Mutations in an antibody Fv modelled against an antitoxin toxin-binding domain

Target, the Xre/MbcA/ParS-like toxin-binding domain-containing antitoxin protein from Alphaproteobacteria: MLAAFLDDIREGDMIAPRRMAERLRLPMTRLSRLAHLNRNTMTTHPGSPAVQAKLGEIARIIARAADLAGDEGKAIIWFKHQPLPGFGKTPEELVEDGHADIVIEDLDRMAAGVYS

Starting Fv: VH: QVQLVQSGAEVKKPGSSVKVSCKASGGTFSRSFVSWVRQAPGQGLEWMGWILPYKGLTNYAQKFQGRVIITADESSNTAYMELNSLKSEDTAVYYCAKEGVKYSSGSDTYSYGAFRIWGQGTMVTVSS VL: DIVLTQTPLSLPVSLGDQASISCRSSQSLELFFGNTLLHWYLQKPGQSPKLLIYKVSNRASGVPDRFSGSGSGTDFTLKISRVEAEDLGVYFCSQASSDTGPTFGAGTKLELK

Modelled complex:
Amino acid sequence: MLAAFLDDIREGDMIAPRRMAERLRLPMTRLSRLAHLNRNTMTTHPGSPAVQAKLGEIARIIARAADLAGDEGKAIIWFKHQPLPGFGKTPEELVEDGHADIVIEDLDRMAAGVYS
Amino acid sequence: QVQLVQSGAEVKKPGSSVKVSCKASGGTFSRSFVSWVRQAPGQGLEWMGWILPYKGLTNYAQKFQGRVIITADESSNTAYMELNSLKSEDTAVYYCAKEGVKYSSGSDTYSYGAFRIWGQGTMVTVSS
Amino acid sequence: DIVLTQTPLSLPVSLGDQASISCRSSQSLELFFGNTLLHWYLQKPGQSPKLLIYKVSNRASGVPDRFSGSGSGTDFTLKISRVEAEDLGVYFCSQASSDTGPTFGAGTKLELK
């Protein structure tokens, strides 16, 4: 499950920003804001460690949500449209606000219940 | 064992403000939510908002938006709730509360809003 | 905001009776991934609330097995199989599924006849 999403957004060994933007149905400018990246850096140096780390953080959120939902499409809908309980903001909004770690922690809490 | 100890009772005049403190001991403070819940005499419970201390991130119930300010001081493991423009209907016991959640524990899995740990409560009386 | 309606508001019992308390939600409490954040508290006079049941049916640590929770969607029930004196007080249901924050039912007072 996790590997399938990551495979869908990669070219070779790295995340391809264009593929990721397409899968998330976002313009490249929007993806750069979401990832807190300079757009030119993201497009001209996509393989750099900084670009890969920031895009990878978002990709892991989607992949973990897809594993919980059993469906990548549901995970993307959740990311873009479903406010988190008590936050009043969607995962996308929280990530754009610099709170990707909150979204990851929320997913980890949900996943822990699955292992019981 | 996590404990929450609140500041003492207060008597206030309409139009003034109150700031209630909530000191945590015996556990993690910075990375878990602190919520504030109030209870008017003979009434039910009403959630006011929360703070995630290490982020300074807050969310407030719509009813209190614009009147409540929740803050935290990580160095003293203390959260604060300030309620402004007090009215007689703000007379209540104010509680701080925490989830007992370690997100990697099976017994604590996704129990947001399950307040396991409560302060002793702070009575705030608003009267002319 | 999600409204929780508890019935009854007052429940007179004799010790040893079964007790059943209903909590109905104005909308489904099931989250996107299937979790339902419906919790139950007991508040005794002069005390802070105490968590009894979390996520519909899970007993909190130290809560006796005579307490059980059930339900789904919008309808939830707390049952006490044999009421003891220490069980008297006000029971609240609470939801934490809403994006606008937790809300509480008005409470059910469990009291001696």
């Amino acid at each position: 499950m996790l590997a399938a999403f990551l495979d869908d957004i990669r070219e070779g060994d790295m995340i391809a920003p264009r593929r990721m933007a397409e899968r998330l149905r976002l313009p490249m400018t929007r993806l750069s804001r979401l990832a807190h990246l300079n757009r030119n850096t993201m497009t001209t140096h996509p393989g750099s460690p900084a670009v890969q780390a920031k895009l990878g953080e978002i990709a892991r959120i989607i992949a973990r949500a897809a594993d919980l939902a059993g469906d990548e499409g549901k995970a993307i809908i959740w990311f873009k449209h479903q406010p988190l309980p008590g936050f009043g903001k969607t995962p996308e909004e929280l990530v754009e606000d610099g709170h990707a770690d909150i979204v990851i922690e929320d997913l980890d809490r949900m996943a822990a219940g699955v292992y019981s | 064992q996590v404990q929450l100890v609140q500041s003492g009772a207060e008597v206030k005049k309409p139009g003034s403000s109150v700031k209630v403190s909530c000191k945590a001991s015996g556990g993690t403070f910075s990375r878990s939510f602190v919520s504030w819940v109030r209870q008017a005499p003979g009434q039910g419970l009403e959630w006011m908002g929360w703070i995630l201390p290490y982020k300074g991130l807050t969310n407030y119930a719509q009813k209190f938006q614009g009147r409540v300010i929740i803050t935290a001081d990580e160095s003293s493991n203390t959260a604060y709730m300030e309620l402004n423009s007090l009215k007689s209907e703000d007379t209540a016991v104010y509680y701080c509360a925490k989830e007992g959640v370690k997100y990697s524990s099976g017994s604590d899995t996704y129990s947001y809003g399950a307040f396991r740990i409560w302060g002793q409560g702070t009575m705030v009386t608003v009267s002319s | 905001d999600i409204v929780l309606t508890q019935t009854p508001l007052s429940l007179p019992v004799s010790l040893g009776d079964q007790a059943s308390i209903s909590c109905r939600s104005s909308q489904s409490l099931e989250l996107f991934f299937g979790n339902t954040l419906l919790h139950w508290y007991l508040q005794k006079p002069g005390q802070s609330p105490k968590l009894l049941i979390y996520k519909v049916s899970n007993r909190a640590s130290g809560v006796p097995d005579r307490f059980s929770g059930s339900g789904s969607g919008t309808d939830f029930t707390l049952k006490i199989s044999r009421v003891e004196a220490e069980d008297l007080g006000v029971y609240f249901c609470s939801q934490a599924s809403s994006d606008t924050g937790p809300t509480f039912g008005a409470g059910t007072k469990l009291e001696l006849k």

The site comprises a loop from Q82 to G88 and helical surfaces spanning A65 to W78 and D101 to V114. Initially, VH CDR-H2 and VL CDR-L3 hydrogen-bond to the loop backbone, VL F32 and F33 rest on the largely nonpolar surface around W78, and VH K55 and R31 pair with D101 and E105, respectively. Binder residues carry a VH or VL prefix and target residues none, with sequential numbering along each chain. All structures and binding effects described here are computed, not measured. The parent is the best design at each step.

VL S97D is worth a look because it is predicted to impair binding severely. The CDR-L3 serine only grazes P85, and with aspartate no reliable pose is obtained. A carboxylate may be poorly tolerated here or may distort CDR-L3, but there are no new contacts from which to judge.

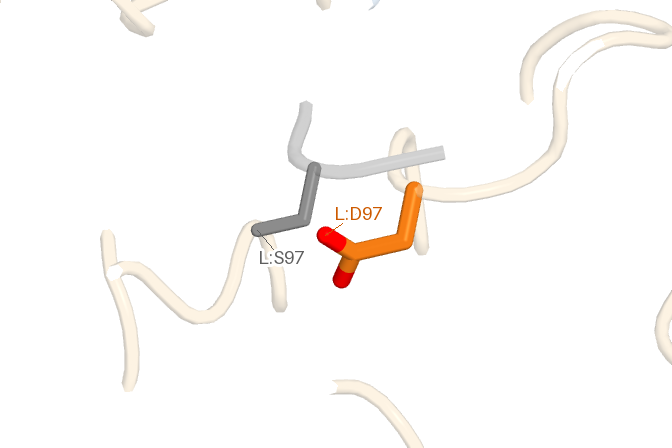
VL S97D, with the old side chain gray and the new one orange; target residues, blue in these close-ups, are too distant to appear. In every panel, a dashed line is a polar contact in that particular model; the text follows the consensus of the predictions, so the two can differ.

With VH L52F, the binder is likely on par with the parent, which is retained. The CDR-H2 leucine touches I102, whereas phenylalanine reaches F87 as well. The pose shifts, and VH Y112 gains a hydrogen bond to D106, but VH W50 loses F87 and VH N59 loses its bond to G86. Gains and losses appear to cancel.

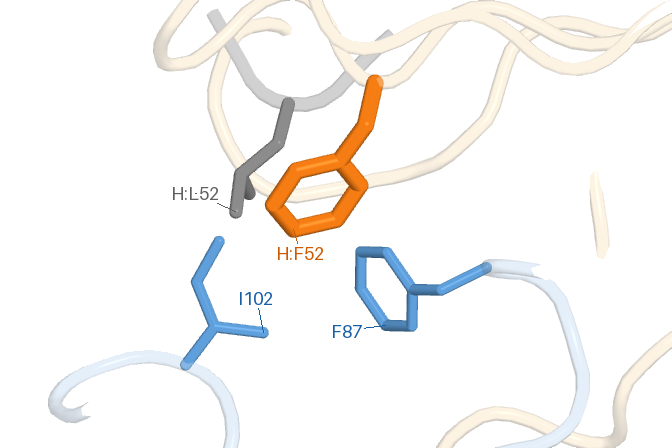
VH L52F with target F87 and I102.

For VL N35W, the model gives impaired binding. The CDR-L1 asparagine scarcely reaches M110, while tryptophan lies against both M110 and L68. Across the interface, however, VH K55 loses its hydrogen bonds to G98 and H99. The bulky ring may gain its nonpolar contact at the expense of the fit elsewhere.

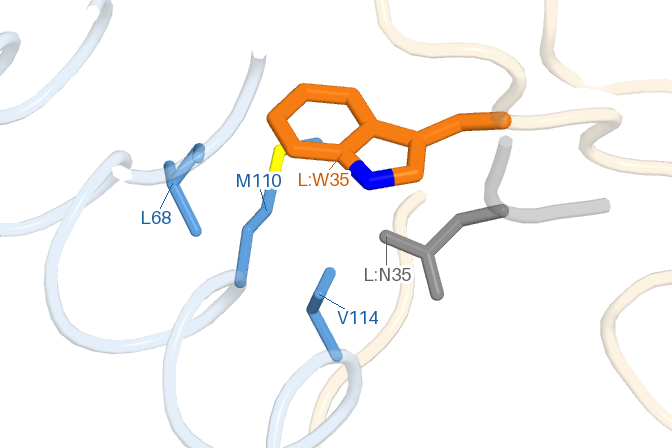
VL N35W with target L68, M110 and V114.

VL D99P merits attention because it is predicted to improve binding, and this design becomes the parent. The CDR-L3 aspartate contacts P83 and forms a main-chain hydrogen bond with G88. Proline keeps both and extends the backbone bonding to G86 and F87, although CDR-H3 loses contact with D108 and A112. Its ring restricts backbone rotation and plausibly holds CDR-L3 in a shape that matches the target loop.

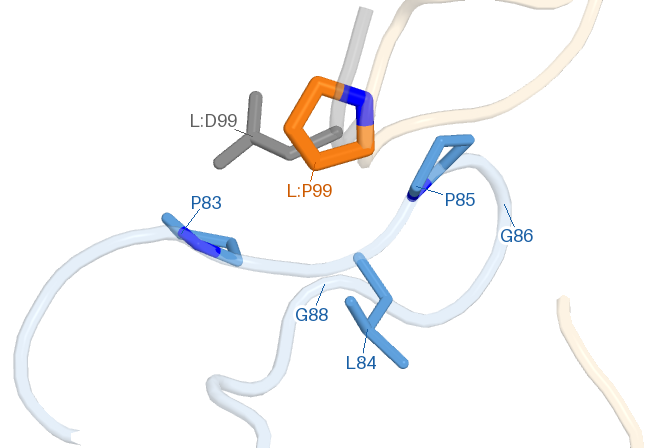
VL D99P with target P83, L84, P85, G86 and G88.

VH K55H likely makes a better binder than the parent and is carried forward with VL D99P. The CDR-H2 lysine forms a salt bridge with D101, hydrogen-bonds to H99 and the G98 backbone, and touches I102. Histidine keeps the I102 contact and hydrogen-bonds to D101, which VH Y54 ceases to do. Meanwhile, VH R31 gains a salt bridge with D101 and VH L52 reaches F87. The compact ring may help by leaving the acid accessible to the arginine.

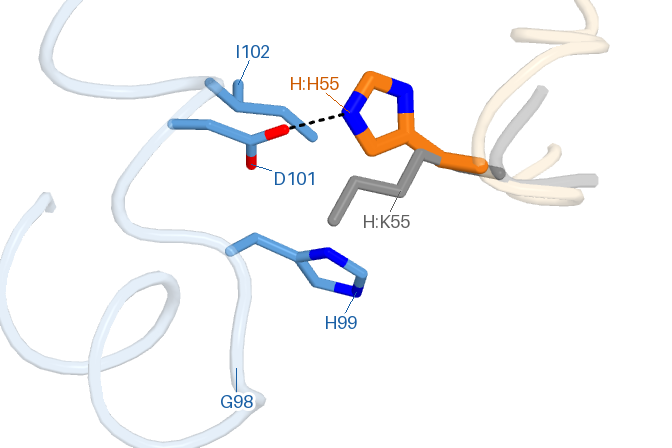
VH K55H with target G98, H99, D101 and I102.

The model reports essentially unaltered binding for VL N35Q, so asparagine stays. In the current parent it already rests against M110. Glutamine preserves that contact and adds a hydrogen bond to the M110 backbone, whose value may be offset by the cost of ordering a longer side chain.

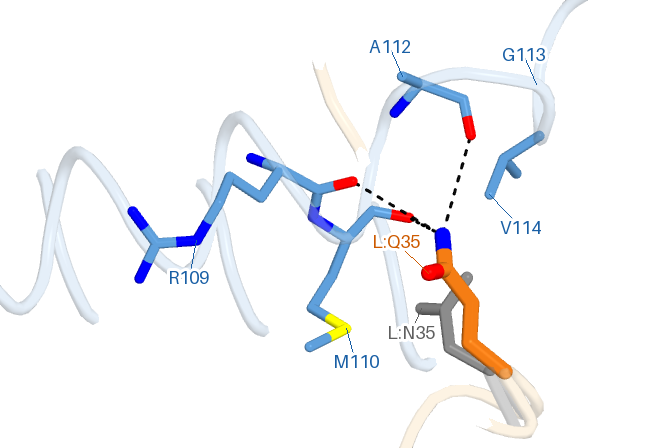
VL N35Q with target R109, M110, A112, G113 and V114.

VH W50Y is of interest because it is expected to weaken binding drastically. Tryptophan, at the base of CDR-H2, covers G86 and F87 and hydrogen-bonds to the G86 backbone. The tyrosine design yields no dependable pose. A smaller ring with a differently placed donor probably cannot fill both roles.

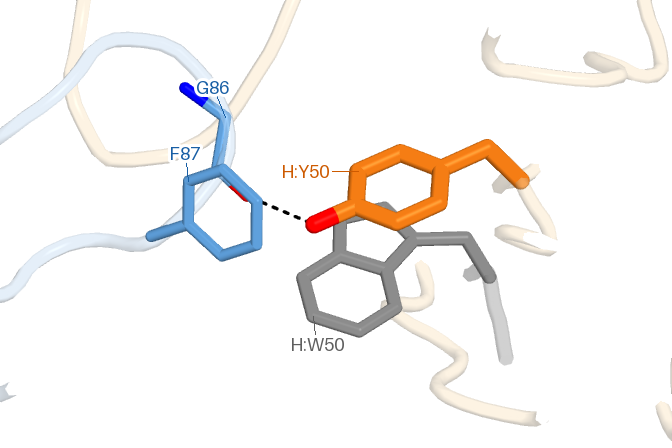
VH W50Y with target G86 and F87.

With VL A96W, the binder is likely poorer than the parent. The CDR-L3 alanine just brushes P85, and tryptophan, despite its size, only brushes P85 and G86. VH Y112 trades its G86 contact for a hydrogen bond to P85 and contact with R109, while the VH R31 bridge to D101 and the VL L31 contact with M110 disappear. The added bulk seems mainly to rearrange its neighbors.

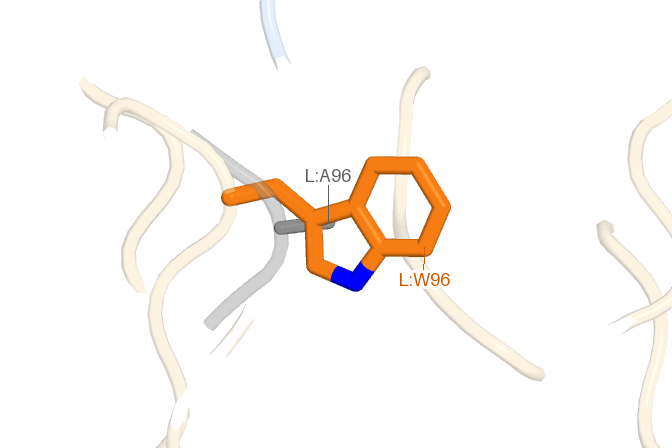
VL A96W, with no target residue near enough to be drawn.

Modelling of VL P99S indicates impaired binding. Serine retains only faint contact with P83 and G86 to G88, without the backbone hydrogen bonds of proline. Farther away, VL L31 loses M110, VL F33 loses L107 and VH R31 loses D101. This is consistent with a more flexible CDR-L3 seating the whole Fv less well.

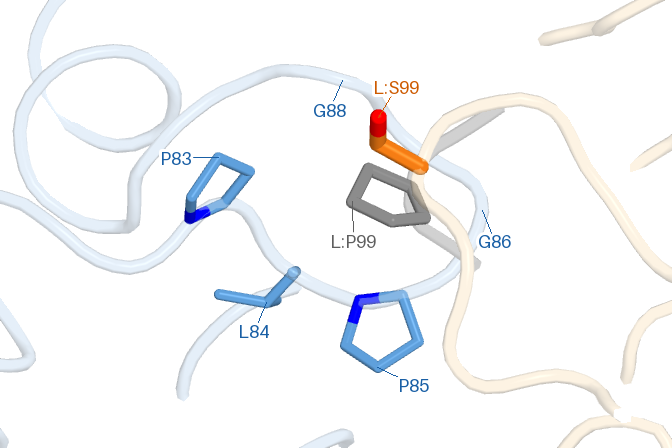
VL P99S with target P83, L84, P85, G86 and G88.

VH K102R is worth examining because it is predicted to leave binding about the same, and it is not adopted. The CDR-H3 lysine is only marginally in touch with D108, and arginine finds no persistent target partner. Exchanging basic residues at this peripheral position apparently matters little.

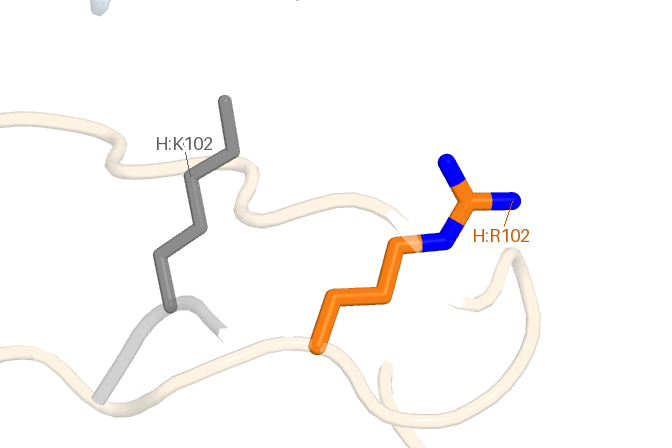
VH K102R, with the old binder overlaid on the new pose and no target residue close enough to be drawn.

VH Y54W likely gives a poorer binder than the parent. The CDR-H2 tyrosine now barely reaches D101, whereas tryptophan presses against D101 and I102. VH H55 moves its hydrogen bond from D101 to H99, and VH R31 loses its bridge to D101. The larger ring appears to crowd the aspartate away from its polar partners.

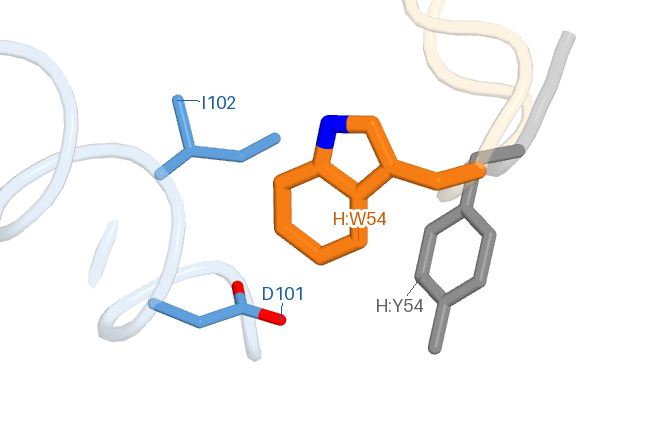
VH Y54W with target D101 and I102.

For VL L37H, the model gives strongly impaired binding. The CDR-L1 leucine sits against P85, which histidine hardly touches. The VL L31 contact with M110, the VL F33 contact with L107 and the VH R31 bridge to D101 are also lost, although VH H55 gains a hydrogen bond to E105. A flat, polar imidazole is presumably a poor partner for the nonpolar proline ring.

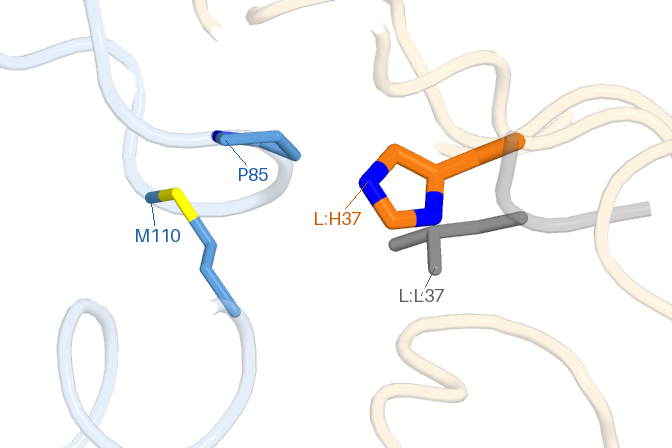
VL L37H with target P85 and M110.

VL L31R deserves a look because it is predicted to reduce binding. The leucine, also in CDR-L1, spans P85 and M110. Arginine keeps only P85, and nearby VL F33 loses L107. With no salt bridge gained, the charge probably offers nothing to replace the lost hydrophobic contact.

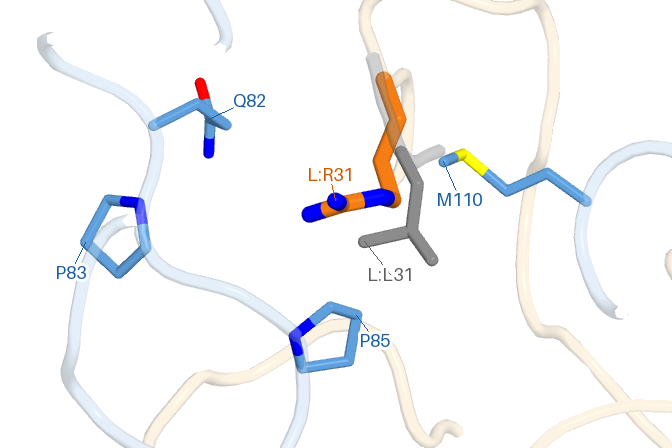
VL L31R with target Q82, P83, P85 and M110.

With VH N59L, the binder is likely weaker than the parent. The CDR-H2 asparagine hydrogen-bonds to the G86 backbone, whereas leucine can only lean against it. VL P99 also loses its bond to G86, VH Y112 its contact with G86, and VL L37 its contact with P85. The amide thus seems to help position the target loop for both chains.

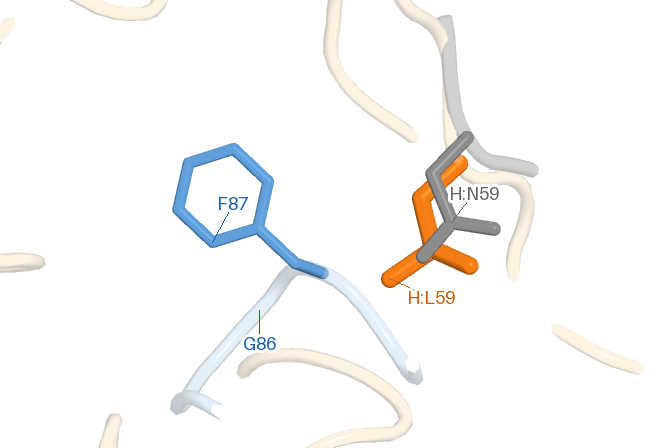
VH N59L with target G86 and F87.

The computed result for VL S98T is a large loss of binding. Serine makes a main-chain hydrogen bond with G86, while threonine merely skims P85 and G86. VH R31 loses D101, and VL L31 loses M110. Although the hydroxyl is conserved, branching at the beta carbon may disfavor the CDR-L3 conformation that this bond requires.

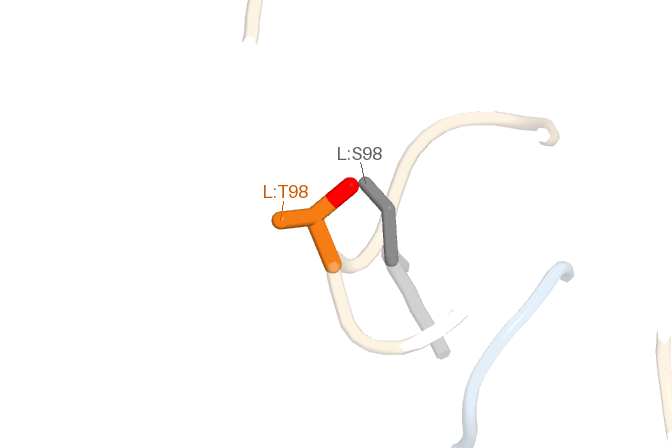
VL S98T, with no target residue within drawing range.

VL P99L is worth considering because it is predicted to impair binding. Leucine keeps the P83 contact but none of the backbone hydrogen bonds, and CDR-L1 again loses M110 and L107. Since aspartate, serine and leucine all fare worse than proline here, backbone restraint is a more plausible explanation than hydrophobicity alone.

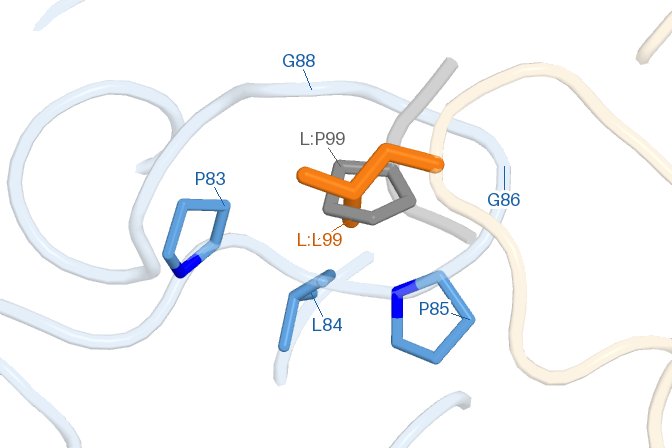
VL P99L with target P83, L84, P85, G86 and G88.

The best design overall carries VL D99P and VH K55H. It is predicted to bind far better than the starting Fv, with moderate confidence in the modelled interface.

Final Fv: VH: QVQLVQSGAEVKKPGSSVKVSCKASGGTFSRSFVSWVRQAPGQGLEWMGWILPYHGLTNYAQKFQGRVIITADESSNTAYMELNSLKSEDTAVYYCAKEGVKYSSGSDTYSYGAFRIWGQGTMVTVSS VL: DIVLTQTPLSLPVSLGDQASISCRSSQSLELFFGNTLLHWYLQKPGQSPKLLIYKVSNRASGVPDRFSGSGSGTDFTLKISRVEAEDLGVYFCSQASSPTGPTFGAGTKLELK

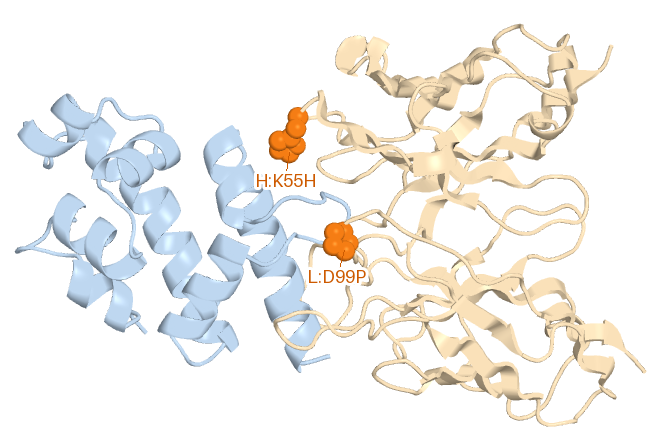
The final complex, with the target pale blue, the binder pale orange and the side chains of VL D99P and VH K55H as orange spheres.

The predictions favor a binder that closely matches the backbone of the P83 to G88 loop. This calls for proline at VL 99, serine at VL 98, tryptophan at VH 50 and a hydrogen-bonding asparagine at VH 59. P85 and M110 favor aliphatic partners, supplied by VL L37 and L31. VL F32 and F33 provide aromatic cover around W78, and VH F33 meets F87, although these positions were not varied. At the acidic helix, the preferred arrangement has VH H55 bonding to D101 and touching I102, with VH R31 bridging D101 and E105.

The models disfavor tryptophan at VL 35, VL 96 and VH 54, aspartate at VL 97, and polar or charged replacements for VL L31 and L37. Even conservative mutations at VH W50 and VL S98 are costly, whereas VH L52F, VH K102R and VL N35Q are tolerated without benefit. Added local contact is best judged by whether the loop hydrogen bonds, the CDR-L1 hydrophobic contacts and the pairing with D101 survive it.